# Designing a nanobody against a Microbulbifer thioredoxin family protein

The target is a thioredoxin family protein from Microbulbifer: MSSSDYWEPYSAERLETARSEGRAVLANMTAAWCITCLMNEKAVLSSTEVSDALERLNVVALKGDWTNQDPRISELLAKYGRTSVPLYLLYPADGGDAKILPQILSQDDLLQELENAVDSPLSTGVTQ

The starting nanobody, numbered sequentially along its chain, is: EVQLVESGGGLVQAGGSLRLSCVASGITLGDHQLAWYRQPPGNERDWVATILGDITVYADSVKGRFTVSRDNAKNTLYLQMNSLEPEDTATYYCWDRDNDIWGQGTLVTVSS

Here is the predicted structure of the unmutated complex.
């Protein structure tokens, strides 16, 4: 992709493909009526710092639109014990289990989580 | 029994206005997140507007024409619909997100 919006549509297939390529995945389950989601988007996810980090770290960003309660998104929510949005999942590059991020996002915390998701403890040993 | 009951639908000419009401019984709406959805004939249900406290959010197709509001003393959610267009024809539903409860709907028909 040459520019602009970094979000790709969520699907189980796209998630599986990104993970098989060894890429970390930031999954954002959201809805247009979700006030918390809109606040996180404005304060954190739309920032240039986050978009730069996603590009630099080669993280795949997937957005699931639950505005009309798409059952494919409902299925993912249920898998993580959620009945509604937001749900932010960070899939590490090493193929490990997804980490559920807080419903209220912090830019600094998210940037650190993105770094952690692509770093291998064995490959980086001592990182400060 | 817990219910949401919509009313105020009807037939109106394009350019006209309607005010929909959604009255709750068996629950207190309070500061719940409340929404209006609509289902056009033969189509899927689409989100219209949401209110949480003093915050309101609207679908792009209705911005500037529709206003959601509530009156907690009357336990009622409102949708003021202005400058109605034939594509606004639908059954309108209210939704209490906090309890995941839907009303039965009220039909709005906008003639050209």
């Amino acid at each position: 992709m040459s520019s602009s919006d970094y979000w790709e549509p969520y699907s189980a297939e796209r998630l599986e493909t990104a993970r098989s390529e060894g890429r970390a995945v930031l999954a954002n389950m959201t809805a247009a009526w979700c006030i918390t989601c809109l606040m996180n988007e404005k304060a954190v996810l739309s920032s240039t710092e986050v978009s730069d980090a996603l590009e630099r770290l080669n993280v795949v960003a997937l957005k699931g639109d639950w505005t009309n309660q798409d059952p494919r998104i409902s299925e993912l929510l249920a898998k993580y014990g959620r009945t509604s949005v937001p749900l932010y999942l960070l899939y590490p590059a090493d193929g490990g289990d997804a980490k559920i991020l807080p419903q209220i996002l912090s830019q600094d915390d998210l940037l650190q989580e993105l770094e952690n998701a692509v770093d291998s403890p064995l490959s980086t040993g001592v990182t400060q | 029994e817990v219910q949401l009951v919509e009313s105020g639908g009807g037939l109106v000419q394009a350019g006209g206005s309607l005010r929909l009401s959604c009255v709750a019984s068996g629950i207190t709406l309070g500061d719940h997140q409340l929404a209006w959805y609509r289902q056009p004939p033969g189509n899927e249900r689409d989100w219209v507007a949401t209110i949480l406290g003093d915050i309101t959010v609207y679908a792009d197709s209705v911005k500037g024409r529709f206003t959601v509001s509530r009156d907690n003393a009357k336990n009622t959610l409102y949708l003021q619909m202005n400058s109605l267009e034939p594509e606004d024809t639908a059954t309108y539903y209210c939704w209490d997100r906090d309890n995941d409860i839907w009303g039965q709907g009220t039909l709005v028909t906008v003639s050209s």

All structures and binding effects described here are computed predictions, not experimental measurements.

1. The first design is L52D+R97S+N99D. In the starting nanobody, L52 in CDR2 packs against target I35. In CDR3, R97 rests on target W33 and hydrogen-bonds to target S84 and the V85 backbone, while N99 has no stable contact. The design far outperforms the start in silico and becomes the incumbent. S97 keeps only the S84 bond, neither aspartate touches the target consistently, and framework Y37 gains contacts with target N68 and Q69. The binder may seat differently, but no single mutation can take the credit.

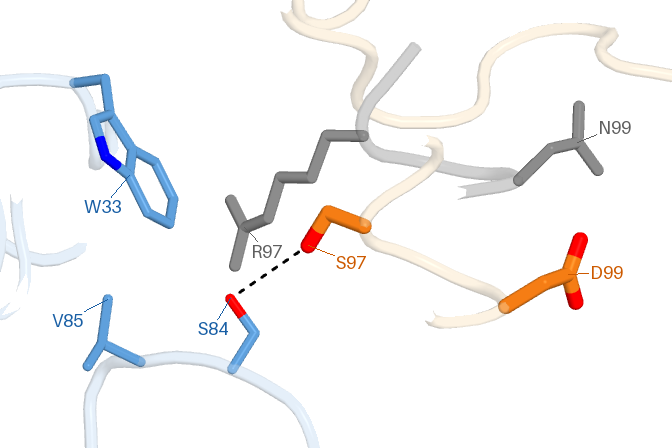
R97S and N99D near target W33, S84 and V85, with old side chains gray, new ones orange and target residues blue. In every panel, a dashed line is a polar contact in that particular model; the text follows the consensus of the predictions, so the two can differ.

2. G53M adds a side chain at a CDR2 position with no lasting target contact. The ranking is about the same, and the incumbent stays. Methionine also finds no partner, so the position probably lies outside the interface.

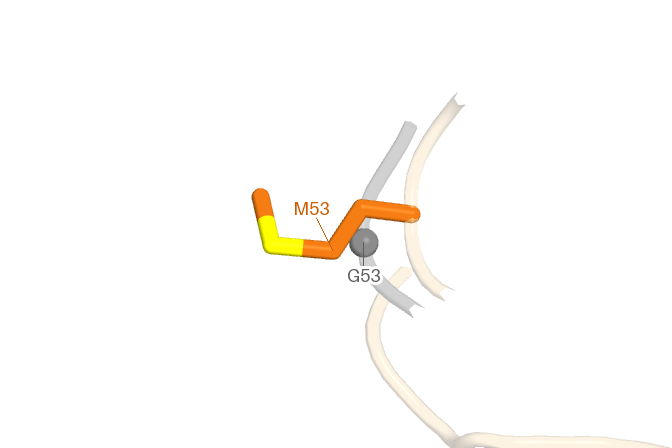
G53M, with no target residue close enough to draw.

3. H32G removes a CDR1 side chain that does not engage the target. Computed binding is essentially unchanged, and the mutation is not kept. Glycine makes no contact either, suggesting that the histidine contributes little.

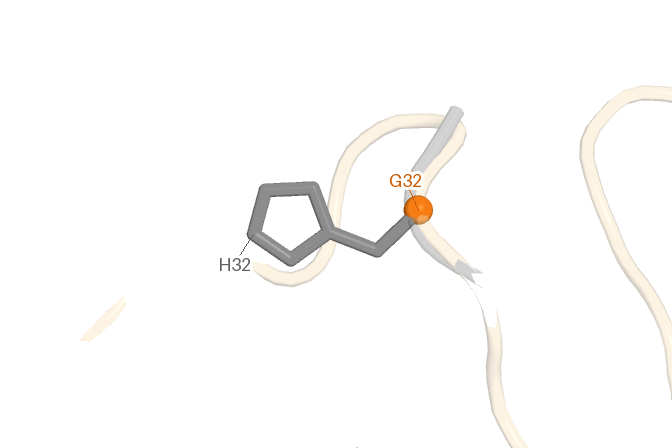
H32G, with no target residue within drawing range.

4. S97L replaces the serine that hydrogen-bonds to target S84. The design ranks far worse. Leucine packs on target W33 but cannot form that bond, and binder Y37 loses target N68 and Q69. A bulky, nonpolar branch here may shift the binder.

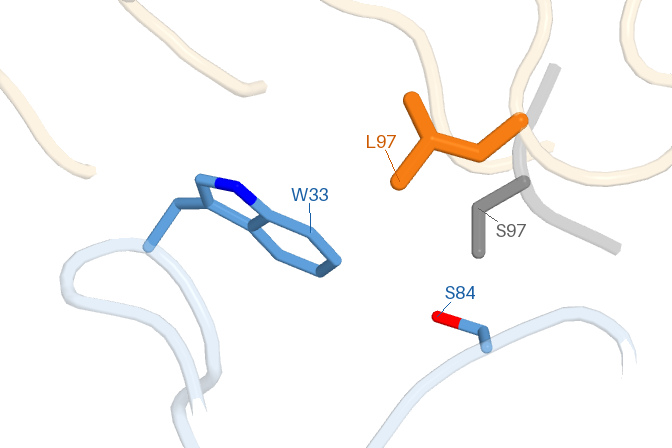
S97L beside target W33 and S84.

5. D52R reverses the charge of a CDR2 residue that has no stable contact. This is predicted to impair binding severely. No reliable pose emerges, so one can only speculate that arginine's length or positive charge is at fault.

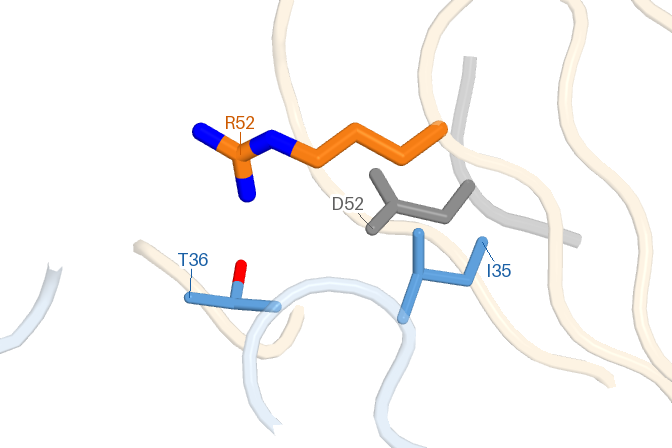
D52R near target I35 and T36.

6. D52L returns the same noncontacting aspartate to the original leucine. Computed binding goes down sharply. Leucine regains target I35 and framework W47 regains target A32, but binder Y37 loses target N68 and Q69. This reversal shows that D52 matters to the incumbent, perhaps through how the whole binder sits.

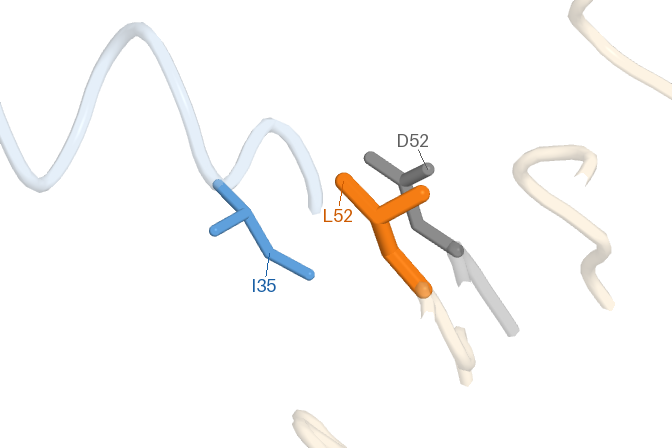
D52L beside target I35.

7. S97A removes the hydroxyl that bonds to target S84. The design ranks about level with the incumbent, which stays. Alanine has no steady contact, so serine's bond seems to be worth little, and leucine's problem is more likely its bulk.

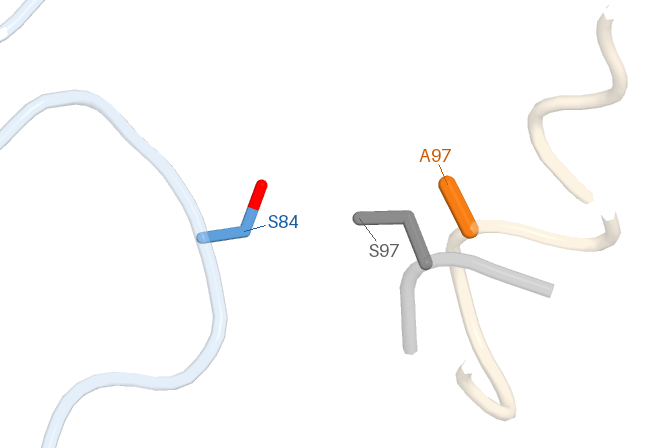
S97A near target S84.

8. D52G strips away the aspartate side chain, which still lacks a consistent partner. The design underperforms in silico. Glycine grazes target I35, and binder W47 and V57 pick up target A32 and L38, but Y37 again loses target N68 and Q69. Simply being rid of leucine is apparently not enough.

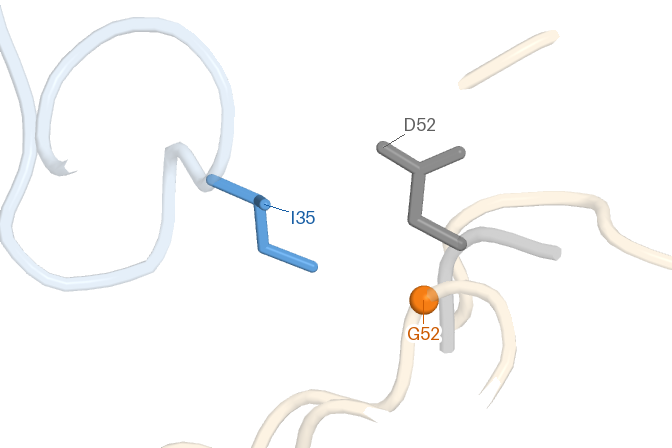
D52G beside target I35.

9. Next comes T50S+I55P+D100E. In CDR2, T50 brushes target W33 and I55 packs on target I35, while D100 in CDR3 lies against target T83. The combination is computed to be unfavorable. S50 and P55 keep similar contacts, but E100 only skims T83. Binder W95 loses its packing on target W33 and W66, and Y37 its packing on target Q69. These losses may explain the decline, though the responsible mutation is unclear.

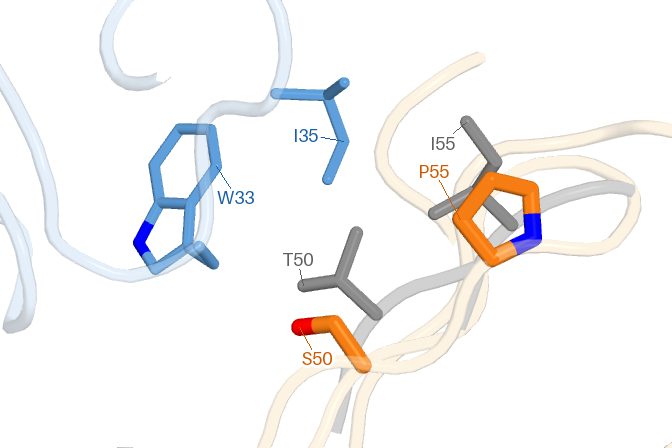
I55P and T50S with target W33 and I35.

10. S97Q puts a longer polar side chain in place of the serine bonded to target S84. It ranks worse. Glutamine keeps the bond and reaches target W33, but binder Q33 loses its packing on that tryptophan, and Y37 its packing on target N68 and Q69. The extra length may push neighboring binder residues out of place.

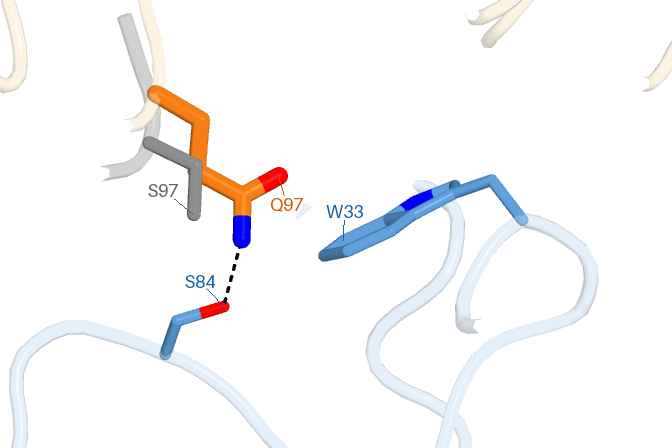
S97Q with target W33 and S84.

11. W95N replaces a CDR3 tryptophan that packs on target W33, W66 and Q69. The design underperforms badly in silico. Asparagine holds none of these contacts, and binder Y37 also loses packing on target N68 and Q69. A small amide probably cannot supply the broad surface needed against these target rings.

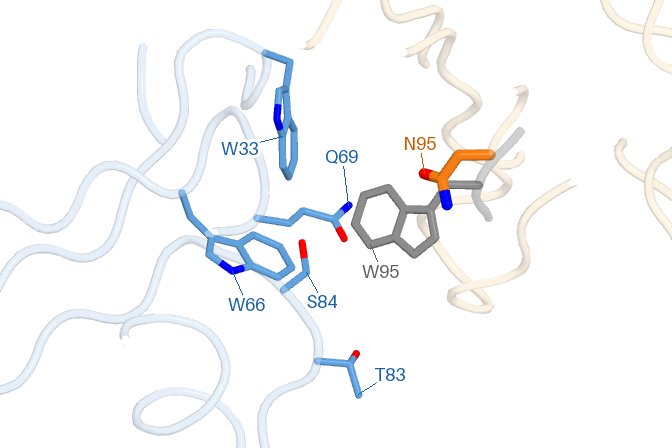
W95N among target W33, W66, Q69, T83 and S84.

12. Q33P changes the CDR1 glutamine that lies against target W33. Predicted binding holds about steady, and the incumbent remains. Proline packs on the same ring, and binder D52 now meets target I35. Glutamine's amide therefore seems dispensable.

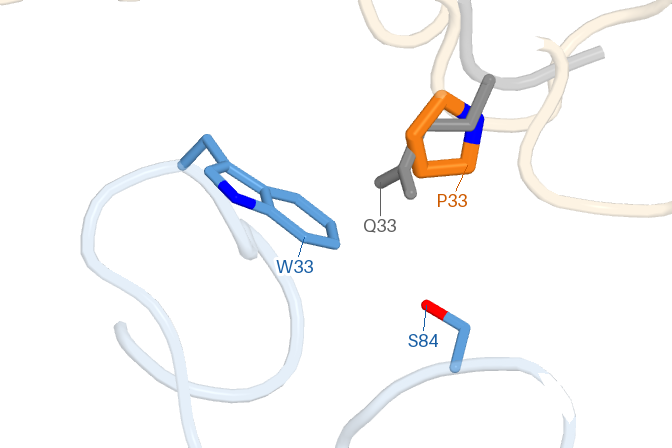
Q33P near target W33 and S84.

13. S97N exchanges the serine bonded to target S84 for a short amide. The mutation is predicted to improve binding, and this design becomes the incumbent. Asparagine bonds to the same residue, so the contacts alone do not explain the gain. It may offer better bonding geometry than serine without glutamine's excess length.

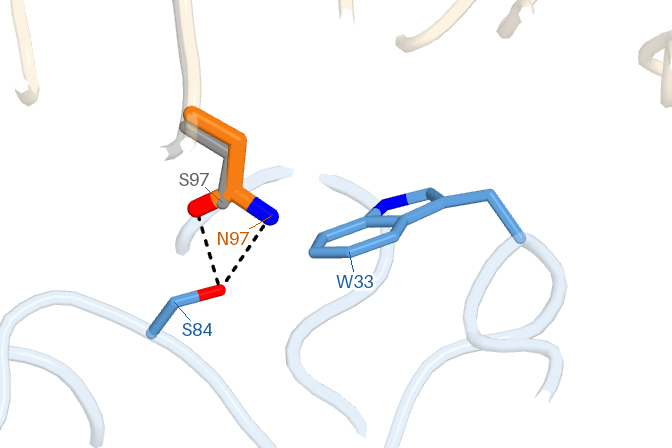
S97N with target W33 and S84.

14. T50R+V57A+D100A alters CDR2 and CDR3 together. T50 packs on target W33, V57 lightly touches target A32, W33 and I35, and D100 has no stable contact in this incumbent. The design ranks far worse. Its pose is too uncertain to interpret. Arginine could crowd W33, but the three mutations cannot be separated.

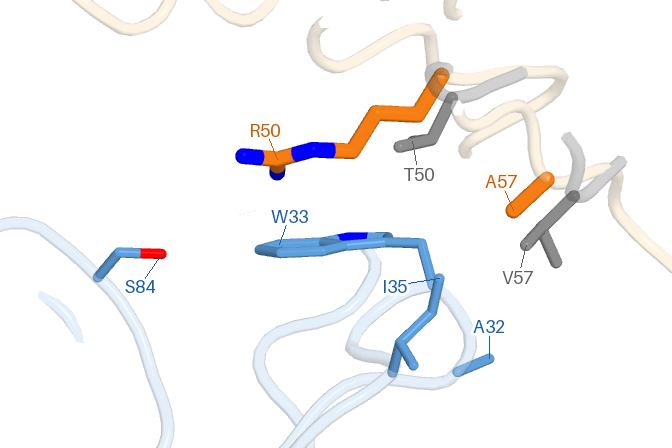
V57A and T50R near target A32, W33, I35 and S84.

15. T50S on its own removes a methyl group from the threonine packed against target W33. Computed binding goes up, making this design the incumbent. Serine only brushes the ring, while binder N97 now packs on it and D52 packs on target I35. The smaller residue may let the binder settle closer. This also casts suspicion on I55P or D100E in design 9, although that design has serine at position 97.

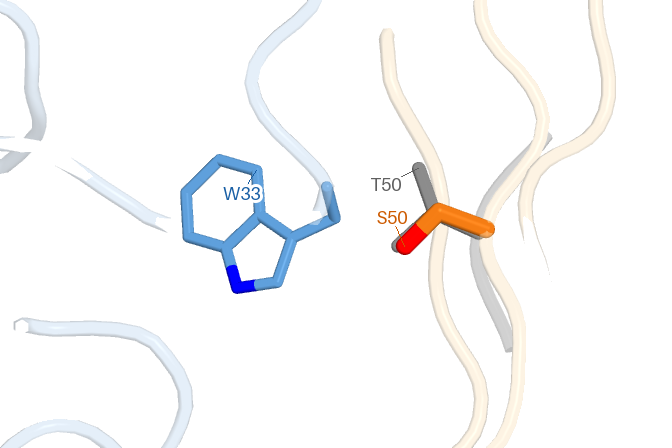
T50S beside target W33.

16. N97S restores serine where asparagine now packs on target W33 and bonds to target S84. The change is computed to be unfavorable. Serine makes only glancing contact with S84, and binder D52 loses target I35. Asparagine is thus preferred with either T50 or S50, plausibly because its reach suits this gap.

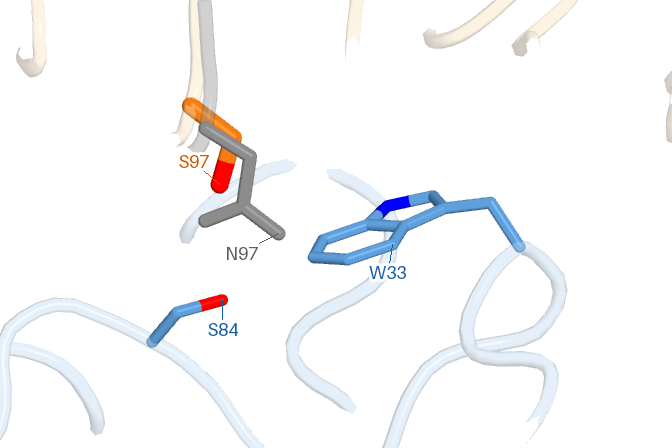
N97S with target W33 and S84.

17. D52S substitutes a small, neutral polar residue for the aspartate now resting on target I35. The design ranks worse. Serine makes no lasting contact. Aspartate has outranked leucine, arginine, glycine and serine, which suggests that its charge or shape matters, although no salt bridge appears to explain the preference.

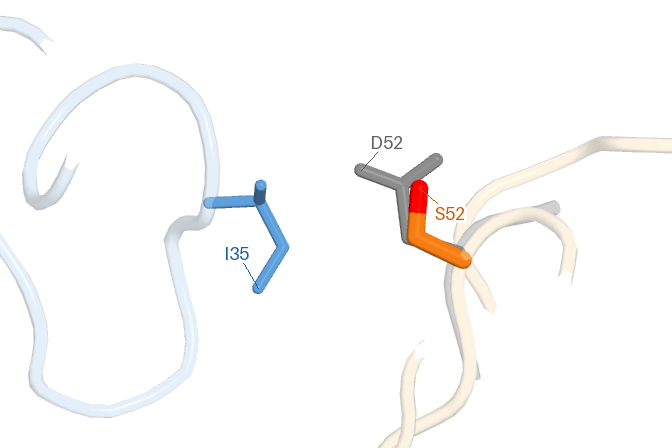
D52S near target I35.

The best design overall is design 15, which carries T50S+L52D+R97N+N99D relative to the start. It ranks far better than the starting nanobody and has a confidently predicted interface.

Its sequence is: EVQLVESGGGLVQAGGSLRLSCVASGITLGDHQLAWYRQPPGNERDWVASIDGDITVYADSVKGRFTVSRDNAKNTLYLQMNSLEPEDTATYYCWDNDDDIWGQGTLVTVSS

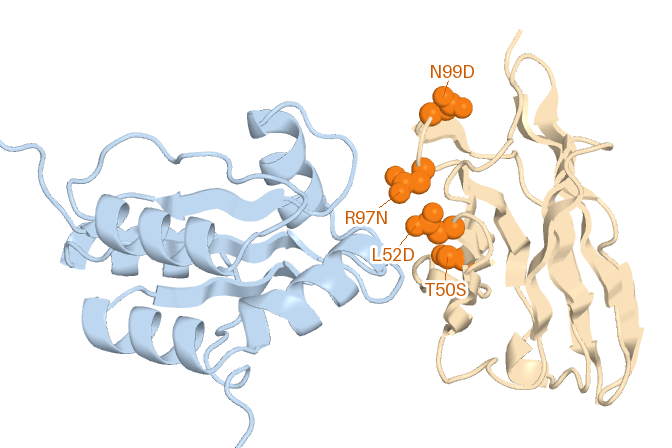
The final complex, with the target pale blue, the binder pale orange and side chains that differ from the start as orange spheres.

The predictions favor an aromatic binder surface against the target loops bearing W33 and W66 through Q69. Binder W95 covers target W33, W66 and Q69, and appears to need its large ring. Binder Y37 hydrogen-bonds to target W33, Q69 and the T67 backbone, and packs on N68 and Q69. Binder W47 packs on target W33 and T67, and its backbone bonds to N68, while W102 rests on Q69. These framework residues are never mutated here, but Y37 loses contacts in many of the lower-ranked designs.

Around this core, the predictions favor compact polar side chains on the binder: serine at 50 beside target W33, aspartate at 52 beside the helical target I35, and asparagine at 97 between target W33 and S84. Binder I55 and D100 touch target I35 and T83, but neither is tested alone, nor is N99D. Binder positions 32, 33 and 53 tolerate the substitutions tried. The changes to avoid are shrinking W95 to asparagine, placing leucine or glutamine at 97, and replacing D52, especially with leucine or arginine. A new hydrophobic contact is a poor trade in these predictions when Y37 loses its hold on the target loop.